Client: A tryptophan on one of the target's helices marks the site for this 64-residue minibinder. The target is an Activator of Hsp90 ATPase homologue 1/2-like C-terminal domain-containing protein.

Target sequence: MYVVLDRIFRAPIEEVWSYFSRSPRLAQWIGEYTGTPSTGAVRFRMNQEGENAEWENVAILLCDAPHRLHVDVGRSLCALVMYVHLTEASGNTTVTFGQRMQSLSEEEANMGVGWDFYLDRLVAAHDDKTPPDWLEHYKTLCRELDHDLRAERLSAQQRR

Starting binder: MLTREDLIAITVMAFASPGKRKKAEEIAKKHAKSEEEYEEILKEADELLRSYRKKKGLDVYSNN

The predicted pose of the binder on its target:
Amino acid sequence: MYVVLDRIFRAPIEEVWSYFSRSPRLAQWIGEYTGTPSTGAVRFRMNQEGENAEWENVAILLCDAPHRLHVDVGRSLCALVMYVHLTEASGNTTVTFGQRMQSLSEEEANMGVGWDFYLDRLVAAHDDKTPPDWLEHYKTLCRELDHDLRAERLSAQQRR
Amino acid sequence: MLTREDLIAITVMAFASPGKRKKAEEIAKKHAKSEEEYEEILKEADELLRSYRKKKGLDVYSNN
Repeated sequence: MYVVLDRIFRAPIEEVWSYFSRSPRLAQWIGEYTGTPSTGAVRFRMNQEGENAEWENVAILLCDAPHRLHVDVGRSLCALVMYVHLTEASGNTTVTFGQRMQSLSEEEANMGVGWDFYLDRLVAAHDDKTPPDWLEHYKTLCRELDHDLRAERLSAQQRR
Repeated sequence: MLTREDLIAITVMAFASPGKRKKAEEIAKKHAKSEEEYEEILKEADELLRSYRKKKGLDVYSNN
């Protein structure tokens, strides 16, 4: 079972791939890594949620540049296995991100919401725009969802 | 000073992040004005996340 998200970029595949494969570009939207990927693992640290996060070991399960990257983040919740697949057609590159679900828990499903935010940050960084701040993003999201939930509750009450 | 709106957003973000749920509960408990407000913040965060997942097709349970 997987949570799957995609984004389309008007750019060559190698340009888009560099936002996953090069630590300085990865750092523009999510975090940085150190180490040598060809050894099968790197050390990764998030950089967008305030103070320095702890370095995590990331196992590289597959790297088929510039098309596929599969990783396992060993210190996060239970076998956080994720992939990124890139395909190119007609001058566009489609990024498909997937996270493997070990359970049907709401906690694991909620992680997809977090990845939706980080993929928006990737798009902004690629487009040379300021990536959205997490607090302002979630405040805006919560306001929009709260409005939608009130409308749904009101509609349900009116049908009764 | 963290507003109720800030606390809800922080809680939603943390619930959407690996391994941060307990930390978010601690922050909300520390800053909420009462036990009732604390419980409301957690409940609201859960409801907002369910709404988001349903609308975005990220709700694994609704796809079955």

Consultant: That is the target's W134, which faces binder helix 1. All structures and outcomes here are computed, and none is measured. Each variant is built on the best design so far and compared with it.

Client: What does A9K+F15D do to the binder?

Consultant: In helix 1, A9 rests against the target's Y138 and K139, while F15 grazes its E107 and N110. The variant underperforms in silico. K9 keeps only Y138, D15 stays peripheral, and the binder shifts, losing salt bridges to target K139 and R143. A lysine may be unwelcome beside those positive charges.

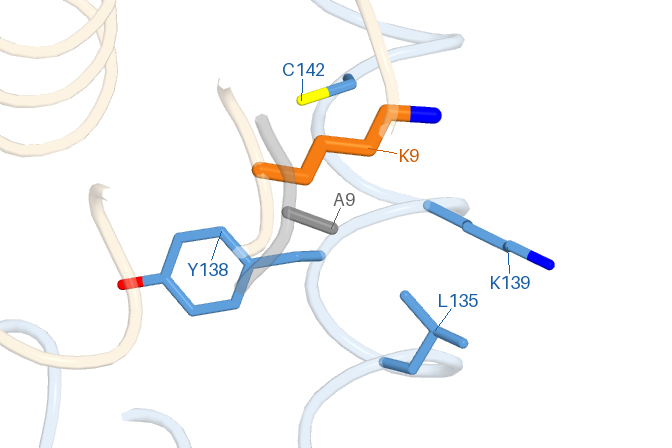
A9K near target Y138 and K139, with the old side chain gray, the new one orange and target residues blue. In every panel, a dashed line is a polar contact in that particular model; the text counts only contacts that most of the models share.

Client: And S51L+Y61A?

Consultant: S51 in helix 3 touches target L149, and Y61 in the tail lies against target L104. This pair is a predicted gain and is carried forward. L51 still meets L149, A61 forms a backbone hydrogen bond with target Y2, and binder V60 reaches target M101. Better hydrophobic packing or a resettled tail could be responsible.

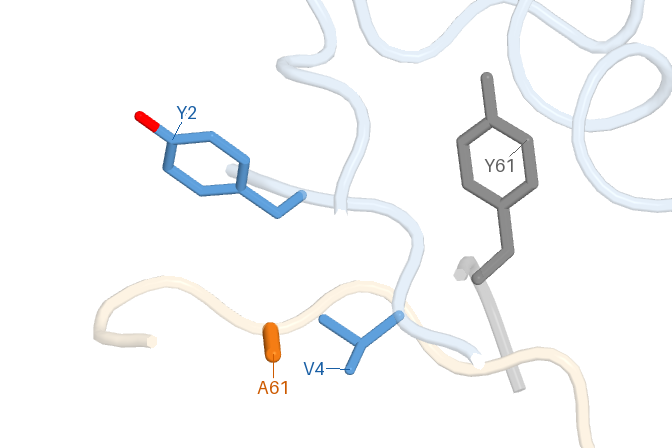
Y61A beside target Y2 and V4, with the old binder overlaid on the new pose.

Client: How about K23M+L49Y?

Consultant: K23 in helix 2 pairs with target E51, and L49 in helix 3 covers target N110 and V113. The variant comes out behind in the prediction. M23 loses the salt bridge, while Y49 keeps both neighbors and hydrogen-bonds to N110. Binder I10 also leaves target W134, so the losses may outweigh the new bond.

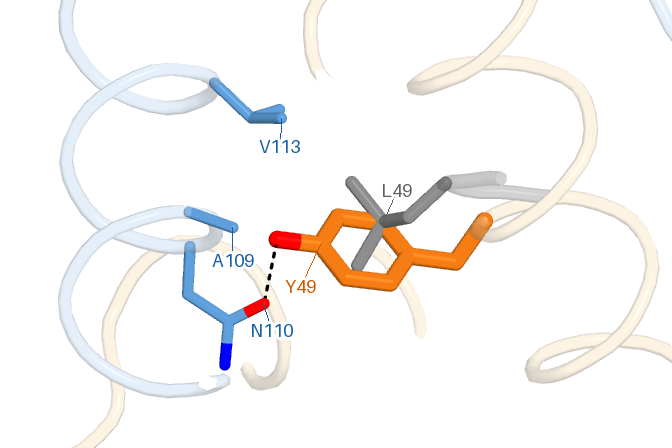
L49Y with target A109, N110 and V113.

Client: What happens with S17Y+A61M?

Consultant: Loop residue S17 only brushes target E49, and A61 has its backbone bond to target Y2. Together the substitutions are expected to reduce affinity. Y17 gains a hydrogen bond to E49, but M61 gives up the Y2 bond and hardly engages the target. The tail may accommodate a long side chain poorly.

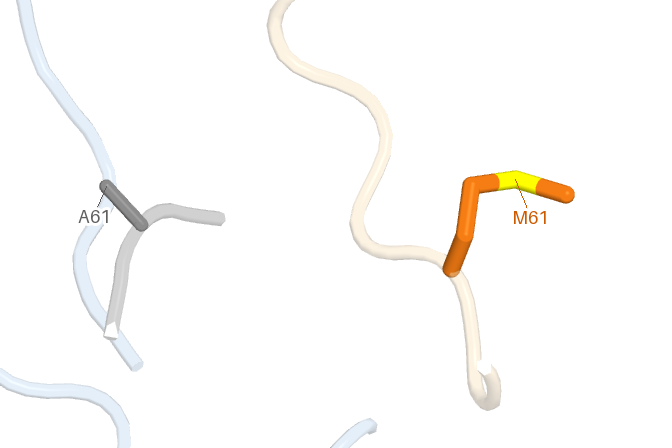
A61M, with the old binder overlaid on the new pose and no target residue near enough to draw.

Client: What about K23R+R53Y?

Consultant: K23 pairs with target E51. R53 in helix 3 forms a salt bridge with target E106, hydrogen-bonds to N110 and lies across A109 and V113. The result is a predicted loss. R23 has no lasting contact, and Y53 bonds to the target backbone from A109 to G112. Those bonds apparently fail to replace the salt bridges.

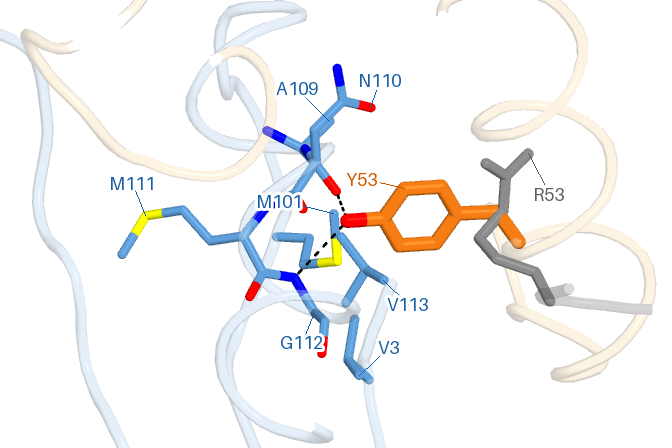
R53Y beside the target stretch from A109 to V113.

Client: How does L49F+R50L fare?

Consultant: L49 sits on target N110 and V113, and its neighbor R50 pairs with target E106. This variant underperforms by a wide margin in silico. F49 keeps the same partners, whereas L50 finds none. Removing a positive charge near E106 may hurt, as may fitting a rigid ring into leucine's place.

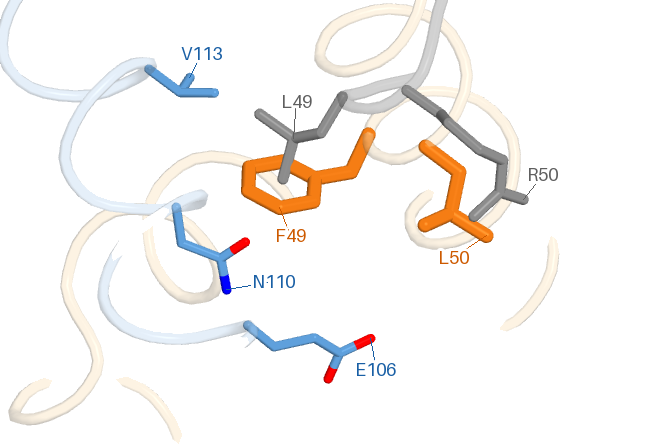
L49F+R50L with target E106, N110 and V113.

Client: And E44Y+L51P?

Consultant: Both helix 3 residues touch target L149, and E44 also holds its negative charge near target D146. The pair is predicted to strengthen binding and becomes the best design so far. Y44 hydrogen-bonds to D146, P51 contacts target D148 and L149, and binder Y52 gains a bond to the backbone of target G112. Proline usually strains a helix, so relief of charge repulsion is the likelier explanation, though it is not isolated.

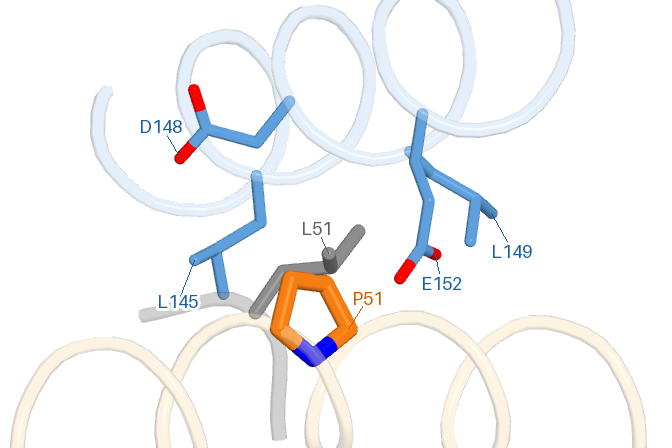
L51P among target L145, D148, L149 and E152.

Client: What does V12I+L58V do?

Consultant: V12 in helix 1 meets target C142, and L58 in the tail lies against target V3 and A109. The prediction puts this variant behind. I12 adds contact with target Y138, but V58 loses its hold. Valine is probably too short to reach the surface that leucine covers.

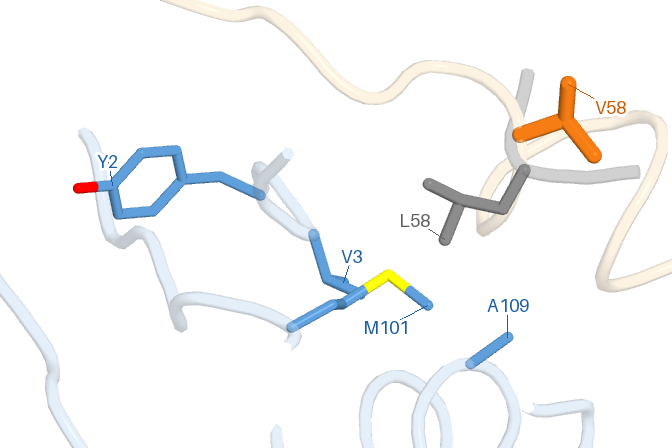
L58V with target Y2, V3, M101 and A109.

Client: What about P51L+A61P?

Consultant: P51 touches target D148 and L149, while A61 now has no stable partner. The variant outperforms the best design so far in silico and replaces it. L51 keeps the same neighbors, P61 skims target L104 and E106, and binder E5 gains a salt bridge to target K139. The local contacts explain little; leucine may restore a regular helix while proline steadies the tail.

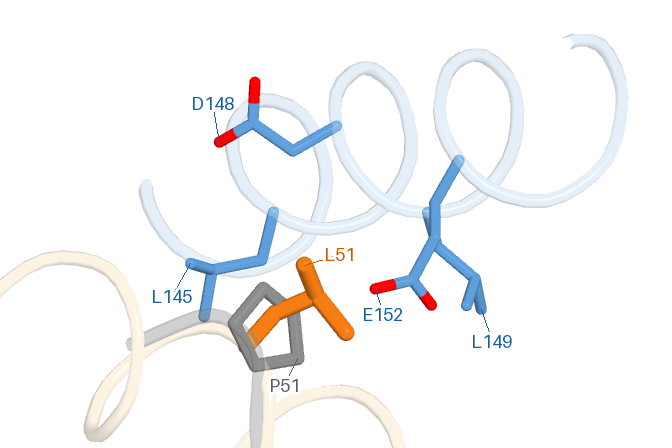
P51L among target L145, D148, L149 and E152.

Client: How about A16N+P18V?

Consultant: A16 in helix 1 nestles against target N110 and V113, and P18 in the following loop touches target M111. The predicted loss is large. N16 keeps its neighbors and adds a hydrogen bond to target Y138, while V18 moves to target E107. The contacts don't account for so much; burying a polar group or loosening the loop might.

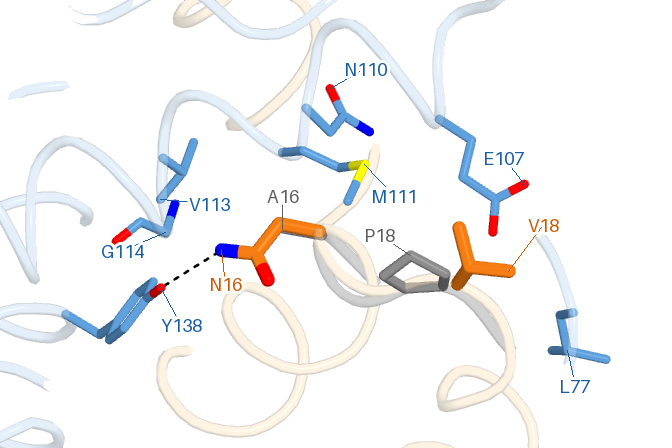
A16N+P18V with target E107, N110, M111, V113 and Y138.

Client: And M13E+E47Q?

Consultant: M13 in helix 1 lies against the target's W134 and Y138, and E47 in helix 3 touches its L149. This pair is expected to reduce affinity sharply. Q47 keeps L149 and hydrogen-bonds to target R153, but E13 leaves both rings, and the binder shifts, losing its salt bridges to target K139. A carboxylate is probably a poor replacement for methionine on this aromatic surface.

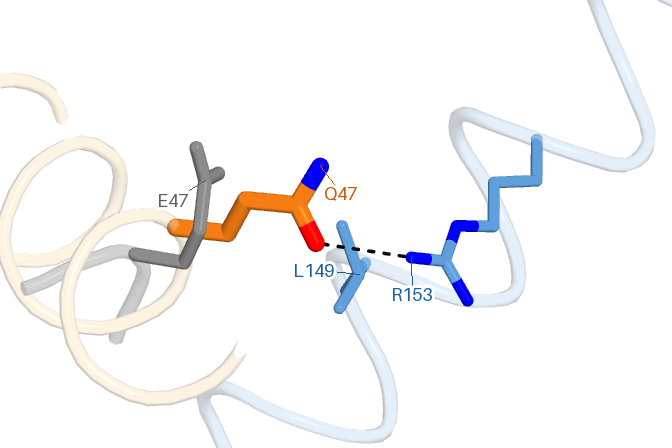
E47Q with target L149 and R153.

Client: What happens with K30E+R53Y?

Consultant: K30 in helix 2 has no regular target partner, whereas R53 engages target E106, A109 and N110. The variant falls far behind in the prediction. E30 stays unengaged, and Y53 bonds to N110 and the G112 backbone but lacks the E106 salt bridge. Both variants carrying R53Y lose, which suggests that arginine matters, though the contacts don't explain the larger drop here.

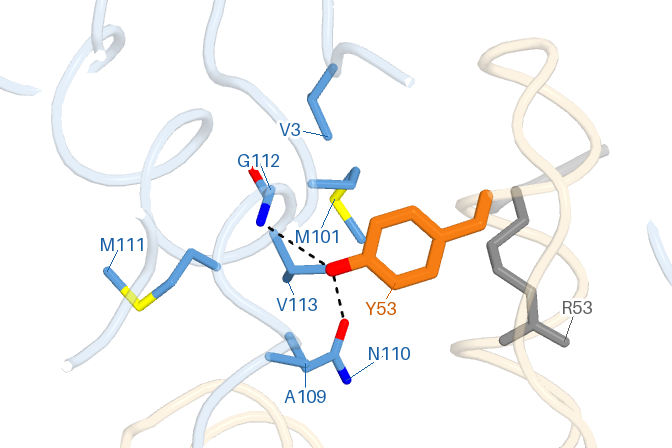
R53Y with target A109, N110, G112 and V113.

Client: How does L48K+K55M compare?

Consultant: In helix 3, L48 sits among target C142, L145 and D146, and K55 pairs with target D148. The change is predicted to weaken binding greatly. K48 forms a salt bridge with D146, while binder Y44 loses its bond there. M55 trades its salt bridge for contact with L145. The swap seems to put charge on a largely hydrophobic patch and remove it where it has a partner.

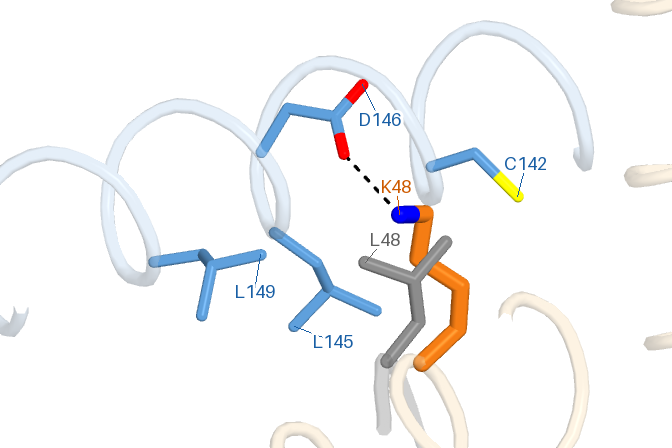
L48K among target C142, L145, D146 and L149.

Client: What about E5K+A9G?

Consultant: E5 in helix 1 forms salt bridges with target K139 and R143, and A9 rests on target Y138 and K139. This is a predicted loss. K5 and G9 make only glancing contact. Lysine likely faces repulsion there, and glycine both removes a packing methyl group and tends to destabilize helices.

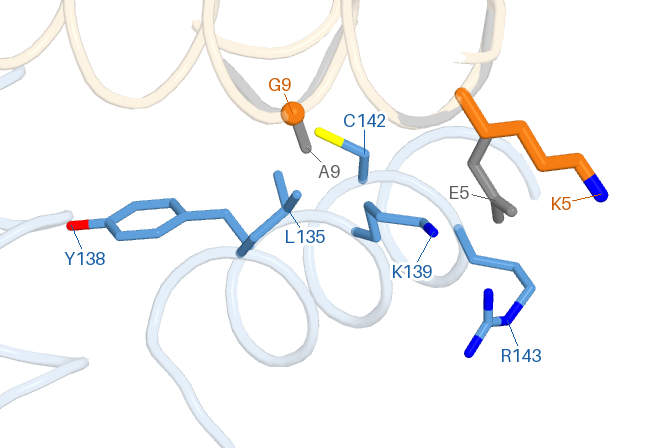
E5K+A9G with target Y138, K139, C142 and R143.

Client: And L49V+K54Q?

Consultant: L49 now touches only target N110, and K54, further along helix 3, pairs with target E152. In silico, the variant underperforms badly. V49 still meets N110, Q54 loses the salt bridge, and binder L58 slips off target A109. Valine's weaker helix preference may add to the cost, but the size of the drop is hard to read from these contacts.

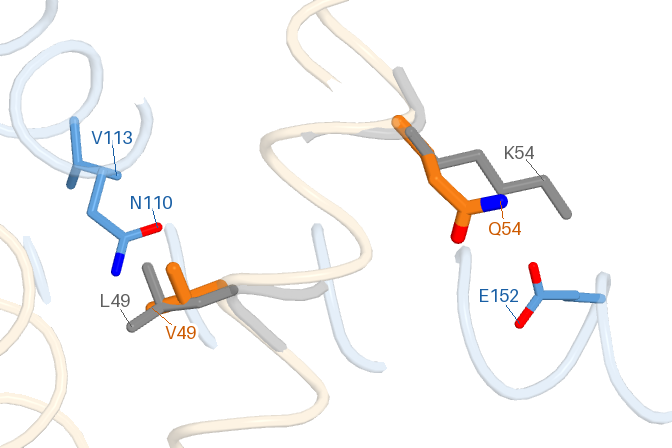
L49V+K54Q with target N110, V113 and E152.

Client: What does A9E+M13R do?

Consultant: A9 touches target Y138 and K139, and M13 covers target W134 and Y138. The pair comes out behind in the prediction. Both new side chains keep those neighbors, with E9 adding target C142 and R13 adding L135, yet the binder shifts and its E5 loses both salt bridges. Arginine's long chain may partly mimic methionine, while the added bulk may displace the helix.

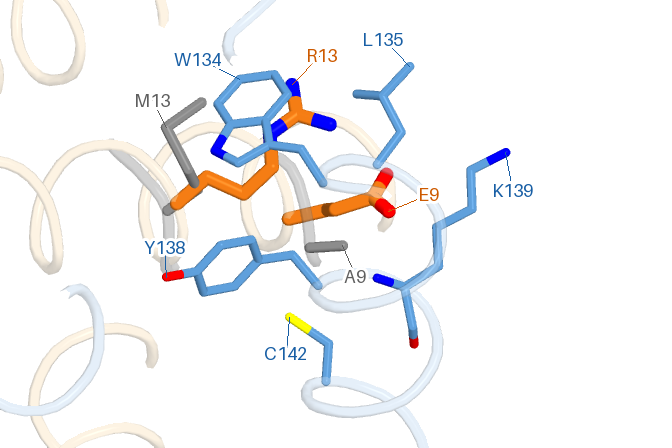
A9E+M13R with target W134, L135, Y138, K139 and C142.

Client: How about I10K+K54E?

Consultant: I10 in helix 1 leans on target W134, and K54 pairs with target E152. These substitutions are predicted to weaken binding. K10 still reaches W134, but E54 disengages, plausibly repelled by E152. Since this reversal accompanies a smaller loss than L49V+K54Q, the missing salt bridge probably isn't the whole story in that variant.

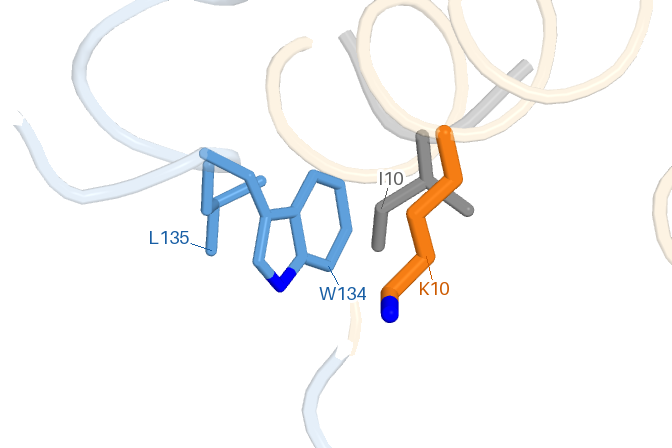
I10K beside target W134 and L135.

Client: Which design comes out best overall?

Consultant: The one carrying E44Y+S51L+Y61P relative to the start. It is far ahead of the starting binder in the prediction, and its interface is modelled with confidence.

Its sequence: MLTREDLIAITVMAFASPGKRKKAEEIAKKHAKSEEEYEEILKYADELLRLYRKKKGLDVPSNN

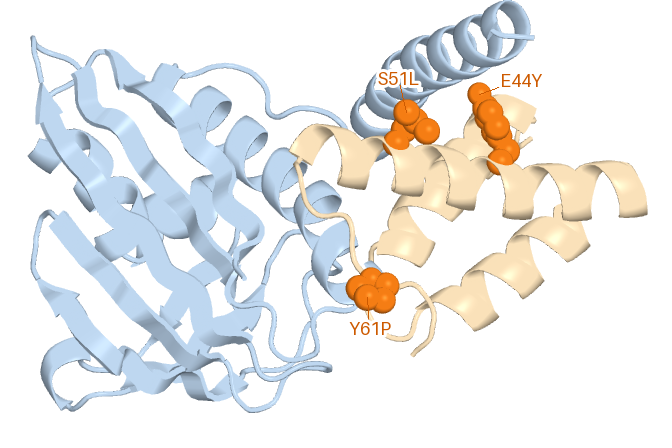
The whole final complex, with the target pale blue, the binder pale orange and side chains that differ from the start as orange spheres.

Client: So what does this target want from a binder?

Consultant: The substitutions all come in pairs, so preferences at single positions are inferences. On binder helix 1, the predictions favor hydrophobic I10 and M13 against target W134, with M13 also covering Y138. They favor small alanines at 9 and 16, and acidic E5 and D6 facing the target's basic patch at K139 and R143.

On helix 3, they favor leucines at 48, 49 and 51, and a neutral hydrogen-bond donor such as Y44 beside target D146. Binder Y52, never varied, bonds to target D116 and the nearby backbone. Positive side chains meet the target's acids: binder R53 with E106, R50 and K54 with E152, K55 with D148, and K56 with D116. In the tail, they favor leucine's reach at 58 and a compact residue at 61.

The predictions disfavor variants that put charge at binder positions 9, 13 or 48, replace L49 with a ring or valine, or give up the salt bridges, even when a new hydrogen bond appears in exchange.